Substitutions in a nanobody against an archaeal K Homology domain-containing protein

The nanobody covers a largely helical surface of an archaeal K Homology domain-containing protein, where acidic and basic side chains lie among nonpolar ones and a loop presents a tyrosine. All structures and binding effects here are computed estimates, untested by experiment.

Target sequence: MIKTINMQVMRYINLFAKISKIPPKHCFLYNNTIIFVVPENKVSLAIGENGSNIKKISKILERKIKVVMQPNGVEDAEKFIATIIYPTEMKGVEIDGEHLIINAGSQNKAMLIGRNKVRLEEMKKIIKNYFGKELRIV

Starting nanobody: EVKLVESGGGLVQPGGSLRLSCAASGFSVRYNEMGWYRQTPGKQRDLVADINFRGSTNYGDSVKGRFTISRDNTKNTVYLQMNSLKPEDTAVYYCAAKIDALLGLTYWGQGTQVTVSS

In silico complex, binder last:
């Protein structure tokens, strides 16, 4: 299980780097979408003209793809999360001690939690890994 | 659905001022690069001003010091304040959004005419 997951992630990373010429810093799944993290100044290059690189990668992998910027600490958390969750919207992000709070509003909160809390658990792992914070959605 | 609606164009005398507005829906202006471009017949669209998610702005050389881009995140609206207008500012002005989550594609409004003439 762990080996198969690691080999699959490495395959995604290698394909992305081959096609976009930009090695991603990280790769993970959210909401049935493969998220590739690249330096802020490389996002447009990685995506390619009219999304050409991402369209090719998506066709080969038969999966939805997003490219997001590497955040530099919690000050970038709001933009980072906003890109990952699009088209779902949020009101903003607040940091309260060891908690990162997504202010969603009632309608968007259910969408961010997802069926069987799947999206909630995915985002909890992302927020912990990138910011060392415990996620709350209000 | 991503939608951009410009308003505020019109006829103005040289030296005058106009304020253009761009109301956005289907995404948040707060998290995305927003811009104003202008086009005269037979030419490519030229950058007038843009503002990124961090609030940093860029201006075309011919409008620096005269035009100001701003946004109101609560109204999801972007503005272009145009002062000291010149006849060469006559063009169709387009609002543009570059939405990272949508493959970084640029989305355009329908445009608003600005005419600077005596």
């Amino acid at each position: 299980m762990i080996k198969t997951i690691n080999m699959q992630v490495m395959r995604y990373i290698n394909l992305f780097a081959k096609i976009s010429k930009i090695p991603p810093k990280h790769c993970f799944l959210y909401n049935n979408t493969i998220i590739f993290v690249v330096p802020e100044n490389k996002v447009s290059l990685a995506i390619g003209e009219n999304g050409s690189n991402i369209k090719k990668i998506s066709k080969i992998l038969e999966r939805k793809i997003k490219v997001v910027m590497q955040p530099n600490g919690v000050e970038d958390a709001e933009k980072f999360i906003a890109t990952i969750i699009y088209p779902t919207e949020m009101k903003g992000v607040e940091i309260d001690g060891e908690h990162l709070i997504i202010n969603a509003g009632s309608q968007n909160k259910a969408m961010l939690i997802g069926r069987n809390k799947v999206r909630l658990e995915e985002m909890k792992k992302i927020i912990k890994n990138y910011f060392g914070k415990e996620l709350r959605i209000v | 659905e991503v939608k951009l609606v410009e308003s505020g164009g019109g006829l103005v005398q040289p030296g005058g001022s106009l304020r253009l507005s761009c109301a956005a829906s289907g995404f948040s202006v707060r998290y995305n690069e927003m811009g104003w471009y202008r086009q005269t017949p037979g030419k490519q669209r030229d950058l007038v001003a843009d503002i990124n998610f961090r609030g940093s702005t860029n201006y075309g050389d011919s409008v620096k010091g005269r035009f100001t881009i701003s946004r109101d995140n609560t109204k999801n609206t972007v503005y272009l304040q145009m002062n000291s207008l010149k006849p060469e500012d006559t063009a169709v002005y387009y609002c543009a959004a570059k939405i990272d989550a949508l493959l970084g594609l640029t989305y355009w409004g329908q445009g608003t005419q600005v005419t600077v003439s005596s």

Numbering runs sequentially along each chain, rather than by an antibody scheme. The binder uses all three of its binding loops, CDR1, CDR2 and CDR3. Each design is made from, and compared with, the best design so far.

1. With R to E at position 30, the binder is predicted to end up binding far worse. In CDR1, R30 forms a salt bridge with target E78, whereas the variant cannot be placed reliably on the target. Reversing the charge probably turns attraction into repulsion. R30 stays.

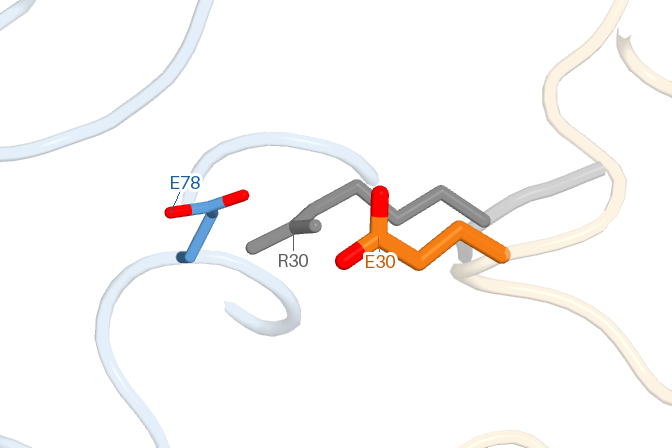
R to E at position 30 near target E78, with the old side chain gray, the new one orange and target residues blue. Only one of the repeated predictions is pictured each time, with dashes for its possible hydrogen bonds; the text counts only contacts that most of the models share.

2. Were the binder to take on F to Q at position 53, the expected result would be a large loss of binding. F53, in CDR2, rests against target E40, M69 and K79. Glutamine yields no dependable model of the complex, which suggests that this patch needs a broad ring. The substitution is dropped.

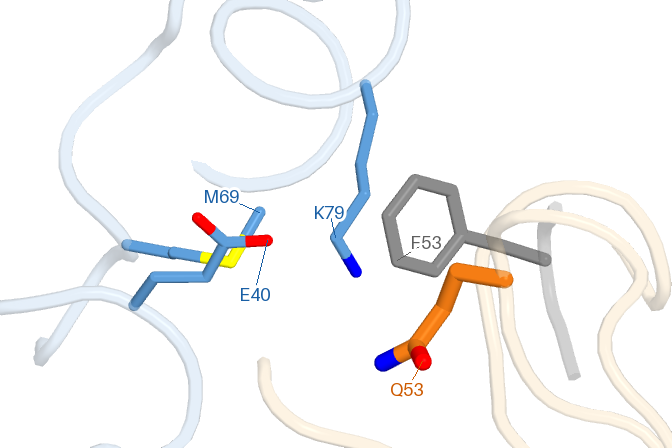
F to Q at position 53, with target E40, M69 and K79.

3. The predicted effect of R to N at position 54 is sharply reduced target engagement. R54, in CDR2, forms salt bridges with target E40 and D76. Short, neutral asparagine cannot supply that charge pairing, which may be why the binder's placement becomes uncertain. R54 stays.

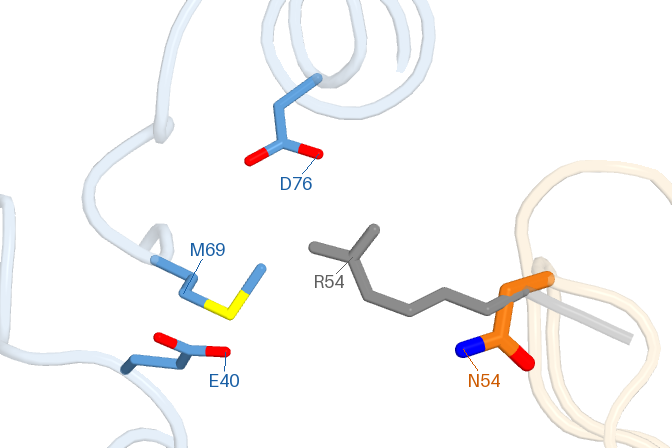
R to N at position 54, with target E40, M69 and D76.

4. For the variant with R to Y at position 54, computed binding strength shrinks greatly. No trustworthy bound arrangement emerges. Tyrosine is large but uncharged, so size alone apparently cannot replace arginine's attraction to target E40 and D76. The starting design is retained.

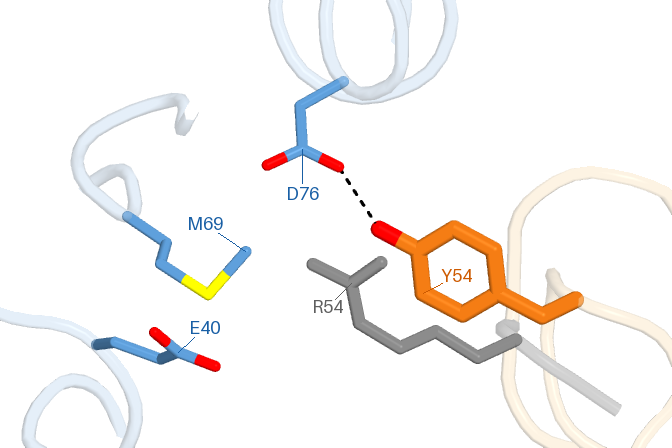
R to Y at position 54, with target E40, M69 and D76.

5. As for A to F at position 101, the binder ends up with weaker predicted binding. This CDR3 residue keeps its contact with target Y86 and adds T83. Binder D100 now touches target V43, and binder L103 gains a backbone hydrogen bond to target G51, but D100 loses its salt bridge to target K79. That loss may outweigh the gains. A101 stays.

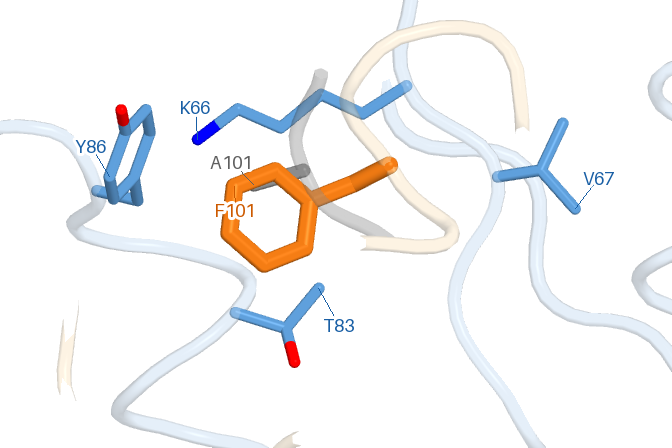
A to F at position 101, with target K66, V67, T83 and Y86.

6. Taking on L to I at position 103 would leave modeled binding about the same. In CDR3, leucine lies against target I54 and K55, while isoleucine keeps only I54. The packing against K55 therefore seems to contribute little. L103 is retained.

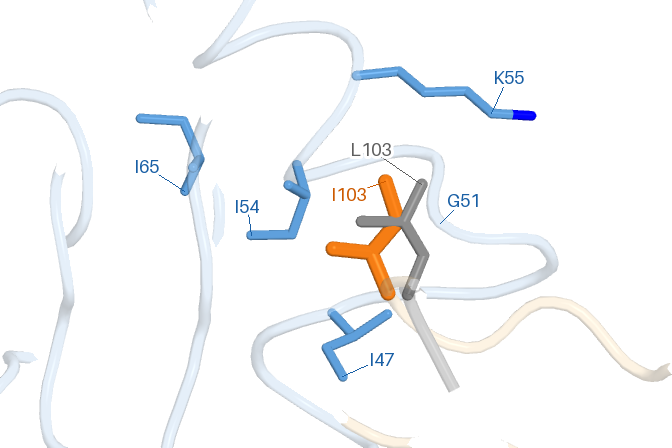
L to I at position 103, with target residues including I54 and K55.

7. The computed effect of F to W at position 53 is improved target engagement. Tryptophan preserves the packing against target M69 and K79, extends it to D76, and hydrogen bonds to E40, which phenylalanine only leans on. Its larger ring system carries an NH donor, plausibly suiting a patch that is both nonpolar and acidic. W53 is carried forward.

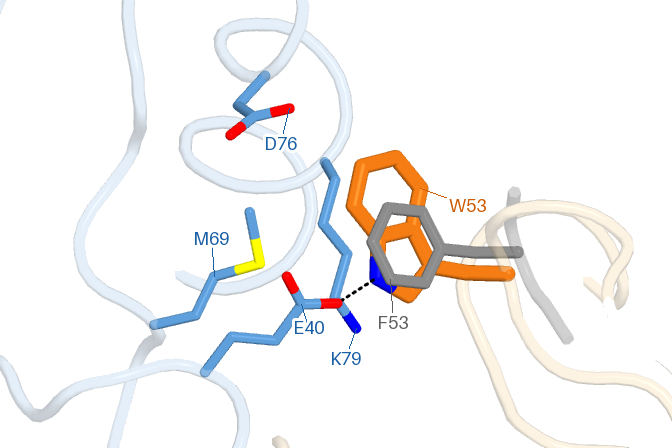
F to W at position 53, with target E40, M69, D76 and K79.

8. For R to Y at position 54, now alongside W53, predicted binding strength falls steeply. A hydrogen bond to target D76 replaces the salt bridges to E40 and D76. Binder W53 also loses its hydrogen bond to target E40 and its contact with M69, and binder L103 leaves target K55. Arginine appears to help seat its neighbor, and it stays.

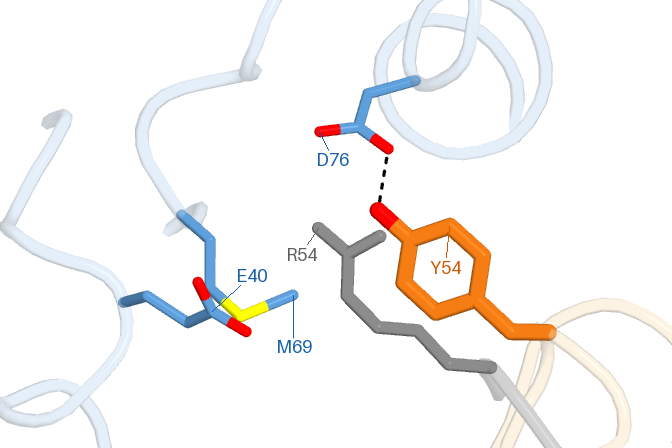
R to Y at position 54, with target E40, M69 and D76.

9. With Y to L at position 31, the binder is expected to end up binding worse. Y31, in CDR1, hydrogen bonds to target E78 and lies across E78, K79 and A82. Leucine retains only the packing against E78 and a backbone hydrogen bond to K79. The missing ring and hydroxyl probably account for the decline, and Y31 stays.

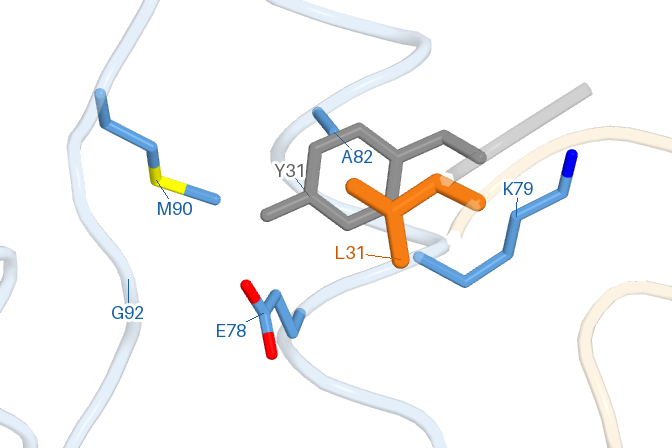
Y to L at position 31, with target residues including E78, K79 and A82.

10. Were the binder to adopt G to L at position 26, the predicted result would be a loss of binding. This CDR1 position keeps its backbone hydrogen bond to target Y86, so the contacts offer no explanation. The loop may need a backbone shape that glycine adopts more easily. G26 stays.

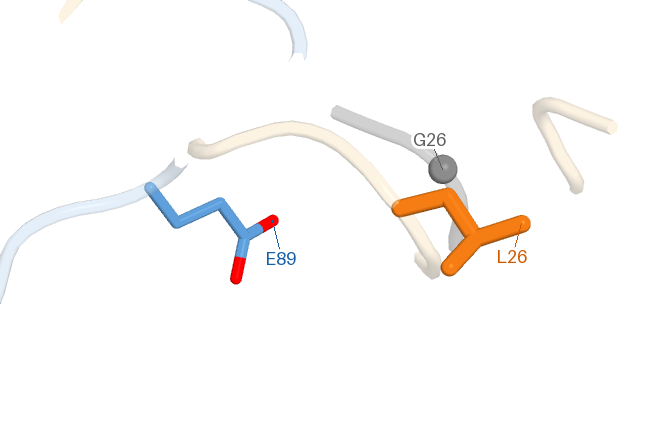
G to L at position 26, with target E89.

11. The modeled effect of L to G at position 103 is better target engagement. Leucine's packing against target I54 and K55 disappears, and glycine merely grazes I47 and G51. Contacts alone do not account for the gain, though glycine might let CDR3 settle with less strain. G103 joins W53 in the best design so far.

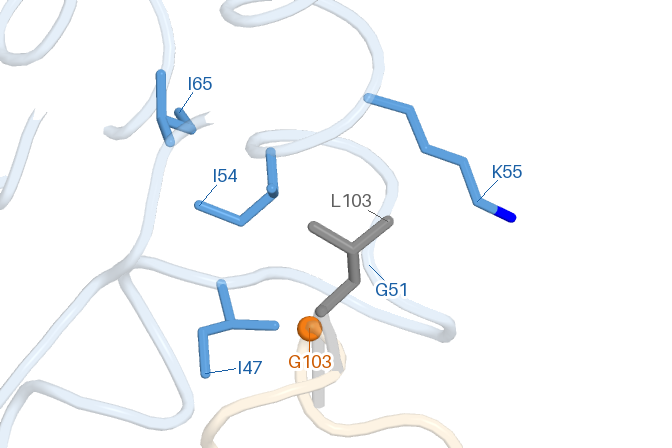
L to G at position 103, with target residues including I47, G51, I54 and K55.

12. For the variant with R to E at position 54, expected binding strength drops sharply. A negative charge replaces the positive partner of target E40 and D76, and no reliable complex results. Repulsion probably compounds the loss of the salt bridges. R54 stays.

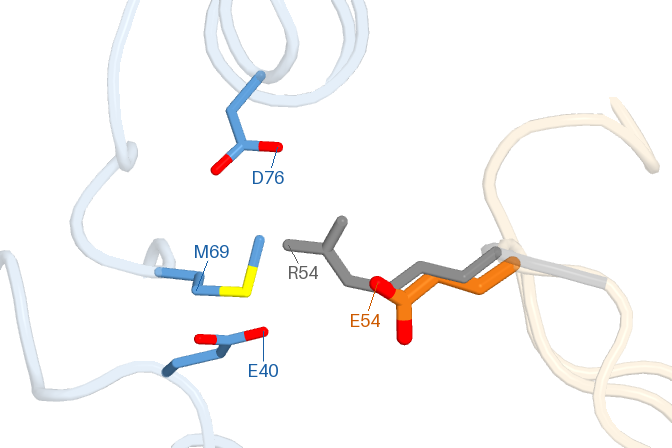
R to E at position 54, with target E40, M69 and D76.

13. As for K to S at position 98, the binder ends up with far weaker predicted binding. Neither residue touches the target consistently from this CDR3 position, although binder W53 loses its contact with target D76. That hardly explains so large an effect, and lysine may instead support the loop's shape. K98 stays.

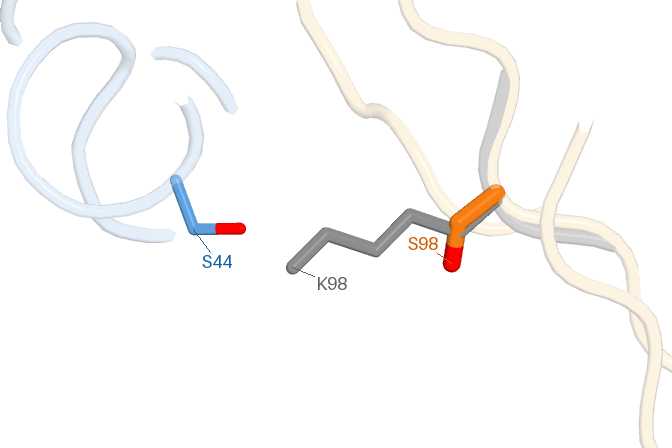
K to S at position 98, with target S44.

14. Adopting Y to R at position 31 would bring a large loss of computed binding. Arginine keeps the packing against target E78 and the backbone hydrogen bond to K79, and trades the hydrogen bond to E78 for a salt bridge. Binder R30 gains a hydrogen bond to the backbone of target K91, and binder A101 meets target T83. Yet, as with leucine, packing against target K79 and A82 is lost, suggesting that the ring's fit matters more. Y31 stays.

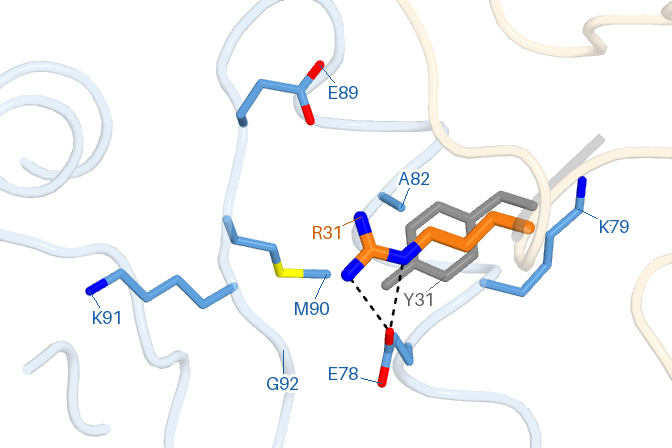
Y to R at position 31, with target residues including E78, K79, A82 and K91.

15. The predicted effect of L to E at position 105 is stronger target engagement. In CDR3, leucine sits against target N50, whereas glutamate forms a salt bridge with target K55. Pairing with this lysine is apparently worth more than resting a nonpolar side chain on a polar one. E105 is carried forward.

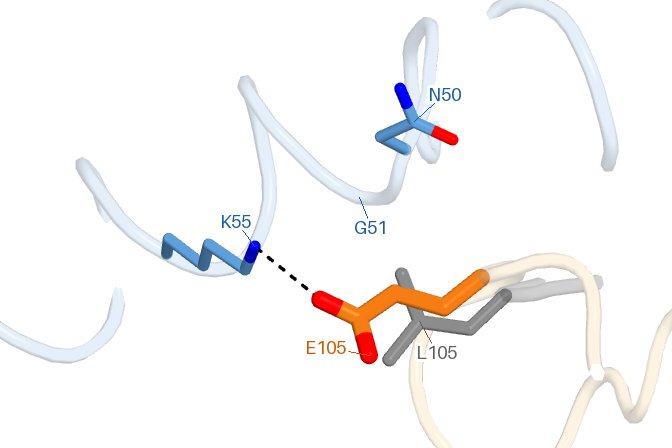
L to E at position 105, with target N50, G51 and K55.

16. For the variant with G to Y at position 104, modeled binding strength shrinks. This CDR3 glycine only brushes target I47, while tyrosine presses against S44 and I47, and binder I99 gains contact with target Y86. The added contacts leave the decline unexplained, though a bulky residue may strain the loop. G104 stays.

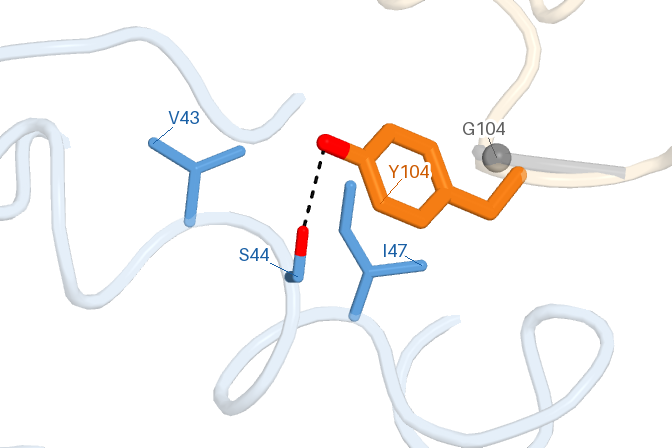
G to Y at position 104, with target V43, S44 and I47.

The best design overall combines F to W at position 53, L to G at position 103 and L to E at position 105. It is predicted to bind far better than the starting nanobody, and its interface is modeled with confidence.

Final nanobody: EVKLVESGGGLVQPGGSLRLSCAASGFSVRYNEMGWYRQTPGKQRDLVADINWRGSTNYGDSVKGRFTISRDNTKNTVYLQMNSLKPEDTAVYYCAAKIDALGGETYWGQGTQVTVSS

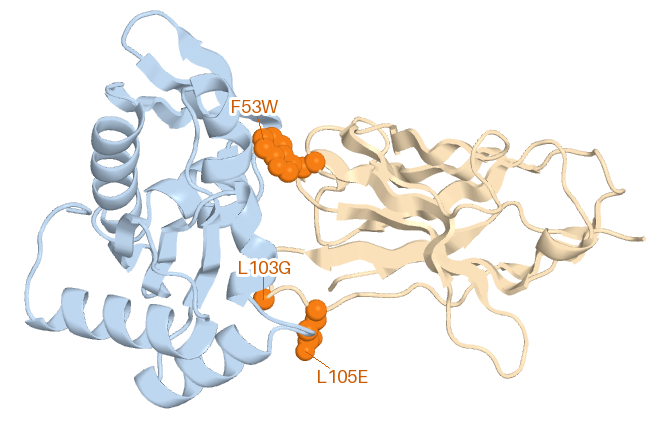
The whole final complex, with the target pale blue, the binder pale orange and the side chains that differ from the start as orange spheres.

The predictions favor a binder that pairs with this target's charges and lays aromatic rings beside them. In CDR2, that means arginine at position 54 facing target E40 and D76, and tryptophan at 53 covering target M69 and K79 while hydrogen bonding to E40. In CDR1, it means arginine at 30 for target E78 and tyrosine at 31 across target E78, K79 and A82. In CDR3, acidic D100 and E105 meet target K79 and K55, respectively, while nonpolar A101 and L102 rest against target Y86.

The predictions also favor keeping the binder small in places, with glycine at 26, 103 and 104 and alanine at 101, and retaining K98 despite its lack of steady target contact. They argue against reversing the charge at 30, giving up the positive charge at 54, removing the rings at 31 or 53, and adding bulk to CDR3 merely to touch more of the target.